A cysteine at the end of a helix, the second of an adjacent pair, sat in the middle of the site on this target, a bacterial transposon-transfer assisting protein (possibly just one domain of it). The binder was an antibody Fv with a heavy and a light chain. All structures and effects described here came from computer prediction, and none was confirmed by experiment.

Target sequence: MKNFTVEEINLMCCFNTSSRKRLIDDMKSVTLNDMDGEIAELMYKTVRKLEAMTDAEFEELYIMPDGMVDD

Starting design: VH: QVQLQESGPGLVKPSETLSLTCTVSGGSSSIKYYTWIRQPPGKGLEWIGYISKSGSTKYNPSLKSRVTISVDTSKSQFSLKLSSVTAADTAVYYCATTPDDSGSNNLEIDVWGHGTTVTVSS VL: DIQMTQSPSSVSASVGDRVTITCRASQGIIFKLAWYQQKPGKAPKLLIYAAFRLQSGVPSRFSGSGSGTDFTLTISSLQPEDFATYYCQQYYSTPWTFGQGTKVEIK

Residues are numbered sequentially along each chain, without an antibody numbering scheme. Binder residues are labelled heavy or light, and all others belong to the target.

In the starting model, CDR-H3 ran alongside the target's Cys13, Cys14 and Thr17, forming hydrogen bonds to their backbone. Light Ile30 and Phe31 covered a hydrophobic patch that included Leu11 and Ile39, light Arg53 formed a salt bridge with Asp26, and heavy Tyr50 and Leu107 rested against Met68 in the target's C-terminal tail. Each candidate was built on the incumbent, the best design up to that point, and compared with it.

The first candidate had glutamate in place of heavy Ser56 in CDR-H2 and leucine in place of light Tyr92 in CDR-L3. Predicted affinity was essentially unchanged. The serine had only grazed Val69 and Asp70, and the glutamate found no stable partner, while the leucine lay against Asn10 as the tyrosine had. Heavy Tyr50 lost Met68 and heavy Asn106 lost Cys14, with little net effect. The starting design remained the incumbent.

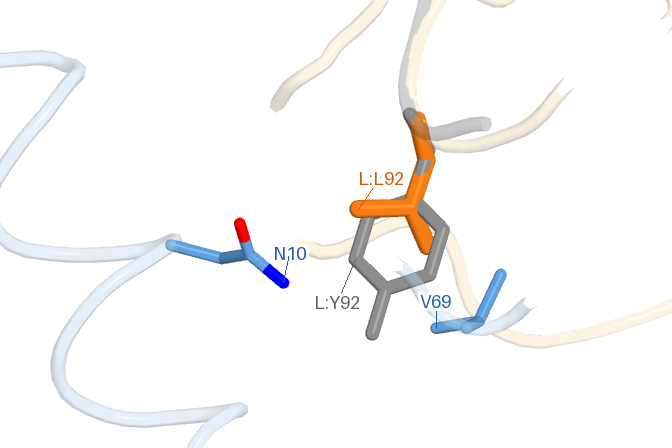
Leucine in place of light Tyr92 near Asn10 and Val69, with the old side chain in gray, the new one in orange and target residues in blue. The close-ups each come from a single predicted structure, whose polar contacts are dashed; only those that persist from model to model count as bonds in the text.

Threonine in place of heavy Asn106 in CDR-H3, together with valine in place of light Phe52 in CDR-L2, gave a poorer predicted binder. The asparagine had hydrogen-bonded to the backbone of Cys13 and Cys14, and the phenylalanine had covered Val30. The candidate could not be placed reliably on the target, so its contacts were unknown. Either of the shorter, branched side chains might have been responsible, and neither was kept.

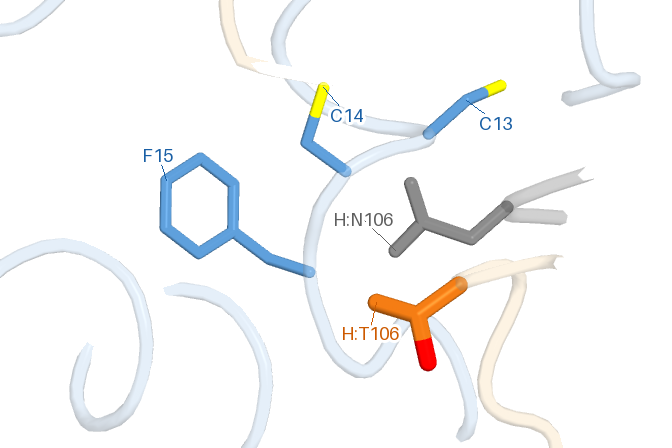
Threonine in place of heavy Asn106, shown with Cys13, Cys14 and Phe15.

With phenylalanine in place of heavy Leu107 in CDR-H3, predicted affinity held about level. The ring kept the leucine's contact with Met68 and also reached Gly67. Heavy Lys58 gained a contact with Asp71 and heavy Ser104 with Phe15, but heavy Asn105 left Pro65 and light Lys32 let go of Asn10. The larger side chain seemed to trade some contacts for others, and the leucine stayed.

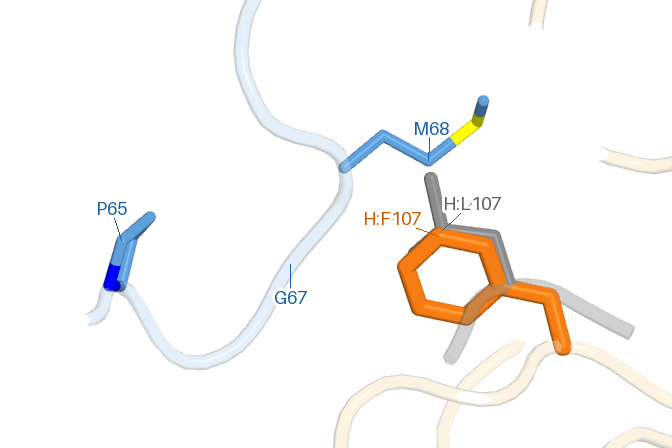
Phenylalanine in place of heavy Leu107, shown with Pro65, Gly67 and Met68.

Next came glycine in place of heavy Asp101 in CDR-H3 and asparagine in place of light Ser93 in CDR-L3, a pair expected neither to help nor to hurt. Neither position touched the target consistently before or after, which probably explained the indifference. The incumbent stood.

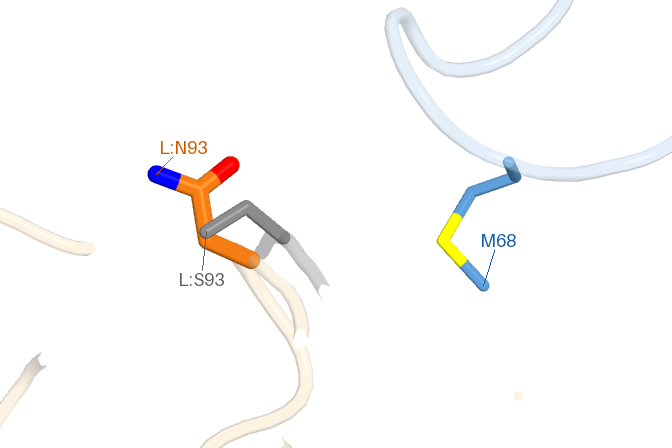
Asparagine in place of light Ser93, shown with Met68.

Phenylalanine in place of heavy Gly103 and glycine in place of heavy Asn105, both in CDR-H3, raised predicted affinity. The phenylalanine kept the backbone pairing with Thr17, added further hydrogen bonding to that residue and lay against Ser18. The glycine gave up the asparagine's packing against Cys13 and Pro65 and its hydrogen bond to the Ile63 backbone, and instead paired backbone to backbone with Cys13. The loop may have fitted the target's main chain more closely, though the two substitutions could not be credited separately. This candidate became the incumbent.

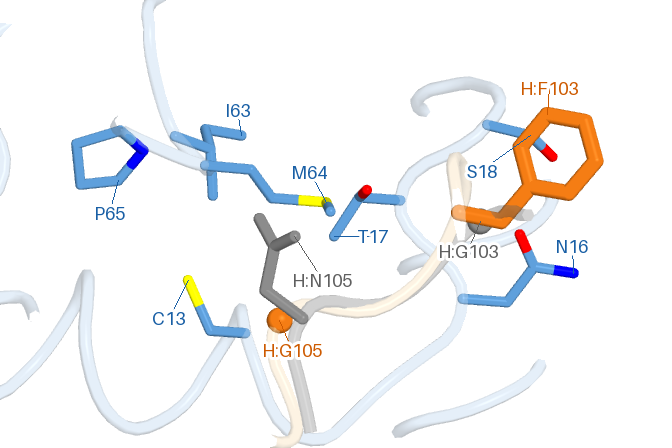
Phenylalanine in place of heavy Gly103 and glycine in place of heavy Asn105, shown with Cys13, Thr17, Ser18, Ile63 and Pro65.

When leucine was put in place of heavy Asn106, predicted affinity fell. The leucine still touched Cys14, but the hydrogen bond to that residue's backbone was gone. The two side chains are similar in size and shape, so the likely difference was the amide. Backbone carbonyls at the end of a helix often lack partners, and asparagine can donate a hydrogen bond to them where leucine cannot. The asparagine was retained.

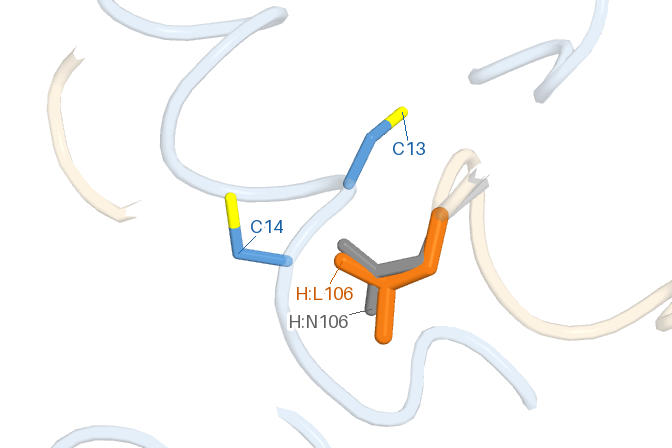
Leucine in place of heavy Asn106, shown with Cys13 and Cys14.

A candidate with asparagine in place of heavy Phe103 and asparagine in place of light Ser93 was a better predicted binder. Heavy Asn103 preserved the backbone pairing with Thr17 but lacked the phenylalanine's additional bonding and its contact with Ser18. Light position 93 stayed at the fringe, brushing Asp66 and Met68 where it had brushed Met68 and Asp70. These contacts did not explain the gain. The light substitution had made no evident difference in an earlier pairing, which pointed tentatively to the heavy one. Both were carried into the new incumbent.

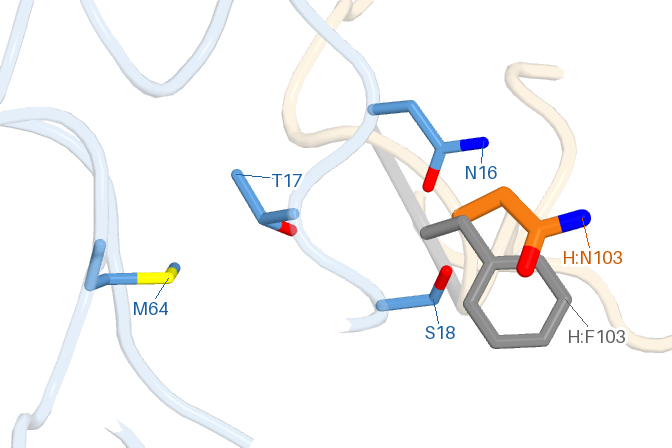
Asparagine in place of heavy Phe103, shown with Asn16, Thr17, Ser18 and Met64.

Aspartate in place of heavy Asn103 was expected to reduce affinity. The backbone pairing with Thr17 survived, and heavy Lys58 picked up Asp71, but heavy Asn106 lost its backbone bond with Cys13 and light Tyr92 moved off Asn10. Aspartate has nearly the shape of asparagine, with a negative charge and no side-chain hydrogen bond donor. That charge may have been unwelcome against an acidic target, and the substitution was dropped.

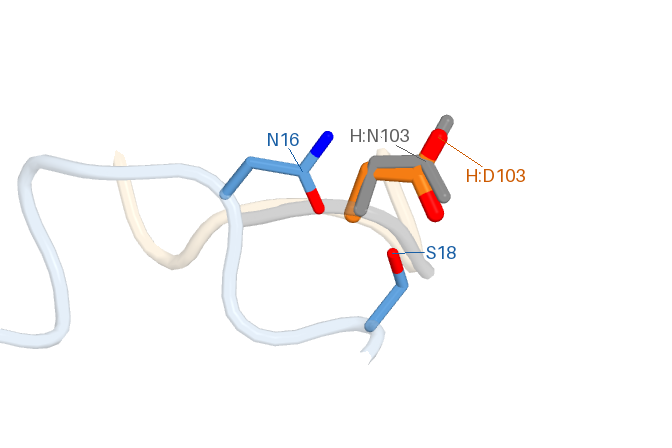
Aspartate in place of heavy Asn103, shown with Asn16 and Ser18.

With glycine in place of heavy Asn103, predicted affinity was far lower. The bond to Thr17 again persisted, and the only new contact was between light Ser65 and Asp34, so the contacts offered little explanation. One possibility was that glycines at both heavy 103 and 105 left the loop too flexible. Every residue tried at heavy 103 made the same backbone pairing, so that bond alone could not distinguish them. The incumbent kept its asparagine.

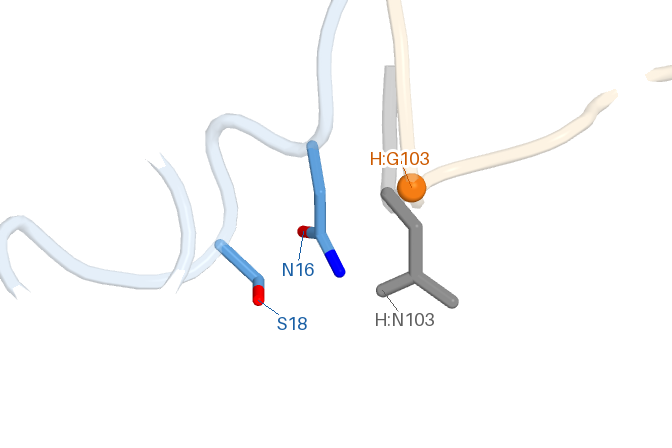
Glycine in place of heavy Asn103, shown with Asn16 and Ser18.

Arginine in place of light Tyr92 in CDR-L3 was expected to enhance affinity. It lay against Asn10, as tyrosine and leucine had, and also formed a salt bridge with Glu7 on the same face of the target helix. Elsewhere, light Arg53 gained a hydrogen bond to the Cys14 backbone. A long, positively charged side chain could reach and complement the glutamate, which plausibly accounted for the gain. This candidate took over as incumbent.

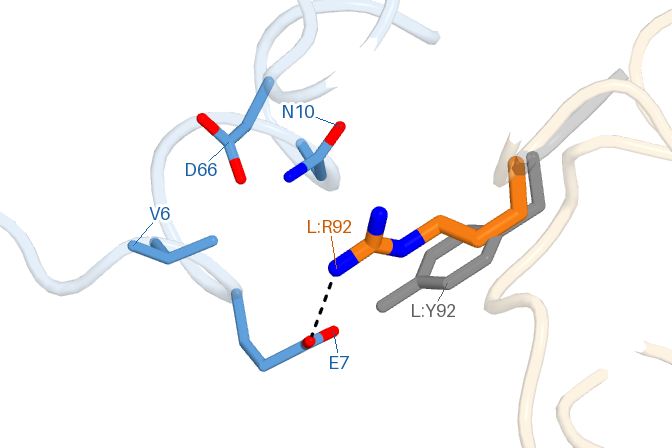
Arginine in place of light Tyr92, shown with Val6, Glu7, Asn10 and Asp66.

Predicted affinity rose with lysine in place of heavy Gly105. The lysine kept the backbone pairing with Cys13 and added packing against Cys13, Met64 and Pro65. Further along the target's tail, heavy Tyr33 and Tyr50 gained hydrogen bonds to the Val69 backbone, and heavy Tyr33 also settled against that valine. Light Arg92 slipped off Asn10. The lysine formed no salt bridge, so its long aliphatic stem may have helped hold the tail in position, perhaps aided by general attraction to the acidic residues there. It joined the incumbent.

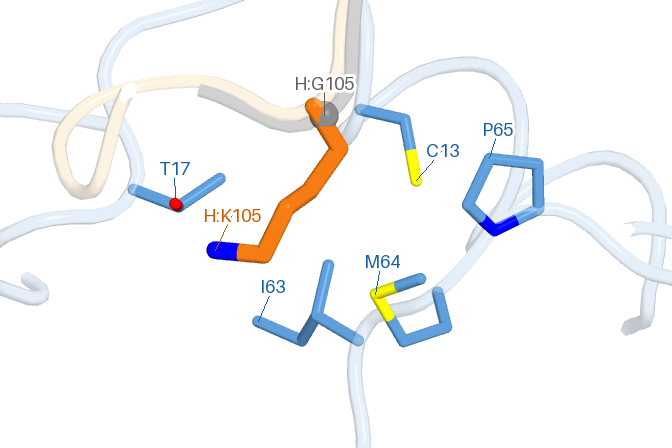
Lysine in place of heavy Gly105, shown with Cys13, Met64 and Pro65.

Leucine in place of heavy Lys105 and phenylalanine in place of heavy Asn106 made a much poorer predicted binder. Both original residues had paired with the Cys13 backbone, and the asparagine had also bonded to Cys14. The prediction gave no trustworthy arrangement of the complex, so new contacts could not be read. Losing the amide at heavy 106 had already proved costly, but the leucine's share remained unknown. The pair was discarded.

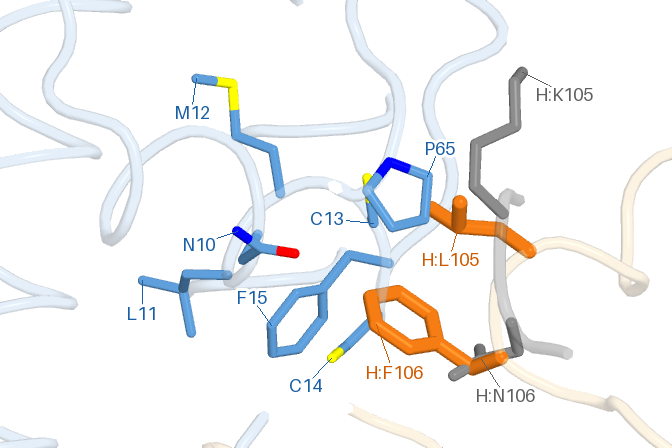
Leucine in place of heavy Lys105 and phenylalanine in place of heavy Asn106, overlaid on the earlier design's pose with Cys13, Cys14, Phe15 and Pro65.

Another candidate carried methionine in place of heavy Asn106 and methionine in place of light Ala50 in CDR-L2. Predicted affinity fell sharply. The heavy methionine touched Cys14 but made none of the asparagine's hydrogen bonds. The light methionine pressed against Cys14 and Phe15, where alanine had scarcely reached Cys14. Light Phe31 lost its contact with Cys14, and heavy Tyr50 and Lys53 lost their hydrogen bonds to Val69 and Asp71, respectively. Missing polar bonds, crowding around the cysteine or both could have been at fault, and the incumbent was unchanged.

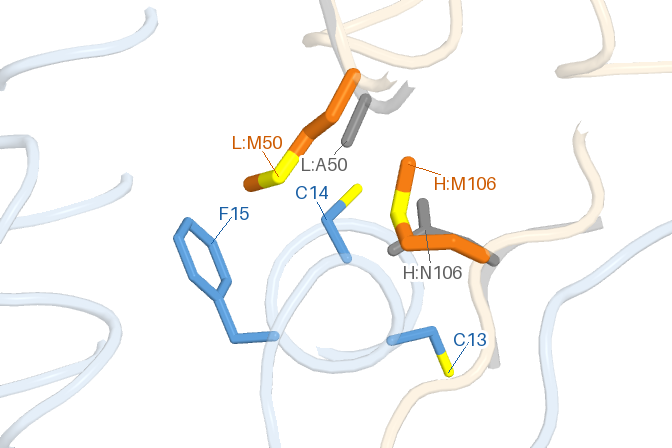
Methionine in place of both heavy Asn106 and light Ala50, shown with Cys13, Cys14 and Phe15.

Aspartate in place of heavy Tyr33 in CDR-H1, combined with threonine in place of light Arg92, was expected to hurt a great deal. The aspartate lost the tyrosine's hold on Val69 and merely skimmed Met68. The threonine lost the salt bridge with Glu7 and came only loosely near Asp66. Heavy Tyr50 and Lys53 also released Val69 and Asp71. Separate parts of the interface had given way together, so the cost could not be divided between the substitutions. Neither was adopted.

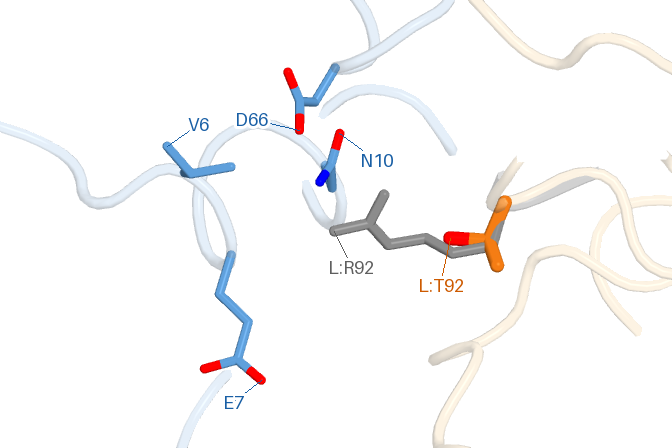
Threonine in place of light Arg92, shown with Val6, Glu7, Asn10 and Asp66.

Asparagine in place of heavy Lys105 left predicted affinity much lower. Locally it looked well accommodated, keeping the Cys13 backbone pairing, packing against Cys13, Met64 and Gly67, and bonding to the Gly67 backbone. Light Arg92 also regained Asn10. However, the Pro65 contact disappeared, as did the Val69 interactions that heavy Tyr33 and Tyr50 had gained with the lysine. The shorter, neutral side chain may have held the tail in a less useful position, and the lysine stayed.

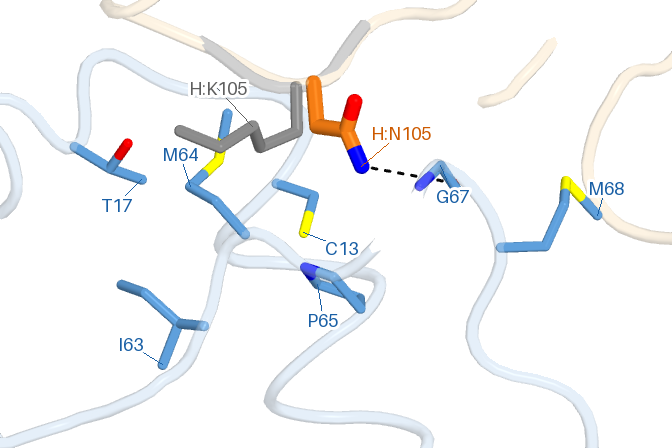
Asparagine in place of heavy Lys105, shown with Cys13, Met64, Pro65, Gly67 and Met68.

The best design overall was therefore the incumbent established when lysine entered heavy position 105. It differed from the start by heavy Asn103, heavy Lys105, light Arg92 and light Asn93. It was a far better predicted binder than the starting design, and its interface was modelled with confidence.

Final design: VH: QVQLQESGPGLVKPSETLSLTCTVSGGSSSIKYYTWIRQPPGKGLEWIGYISKSGSTKYNPSLKSRVTISVDTSKSQFSLKLSSVTAADTAVYYCATTPDDSNSKNLEIDVWGHGTTVTVSS VL: DIQMTQSPSSVSASVGDRVTITCRASQGIIFKLAWYQQKPGKAPKLLIYAAFRLQSGVPSRFSGSGSGTDFTLTISSLQPEDFATYYCQQYRNTPWTFGQGTKVEIK

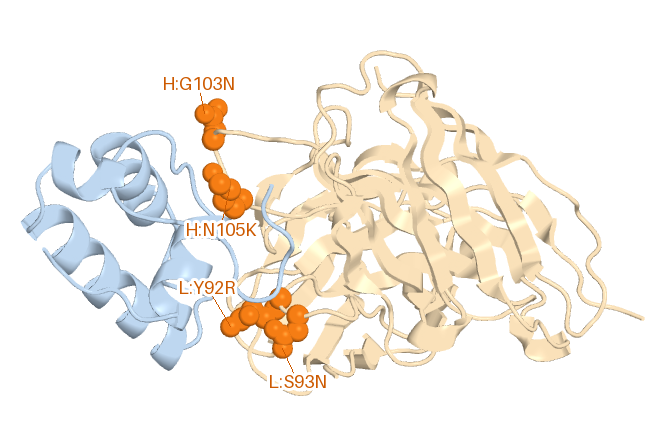
The whole final complex, with the target in pale blue, the binder in pale orange and the side chains that differ from the start as orange spheres.

The predictions favored a binder that used CDR-H3 to hydrogen-bond to the target's backbone at Cys13, Cys14 and Thr17. That meant an amide side chain at heavy 106, a neutral asparagine at heavy 103, and a long lysine at heavy 105 lying against Met64 and Pro65. They also favored arginine at light 92 to meet Glu7.

Around this core, heavy Tyr33 and Tyr50 held Val69, heavy Ser52, Lys53 and Ser54 bonded to Asp71, and either leucine or phenylalanine at heavy 107 served against Met68. Light Ile30, Phe31 and Phe52 covered the hydrophobic surface of Leu11, Phe15, Val30, Met35 and Ile39, while light Lys32 engaged Asn10 and light Arg53 paired with Asp26. Most of these supporting positions were never varied, so their roles rested on modelled contacts alone.

The predictions argued against hydrophobic replacements for heavy Asn106, aspartate or glycine at heavy 103, and a short side chain at heavy 105. They also cautioned against accepting new local contacts at the price of the hold on the target's tail.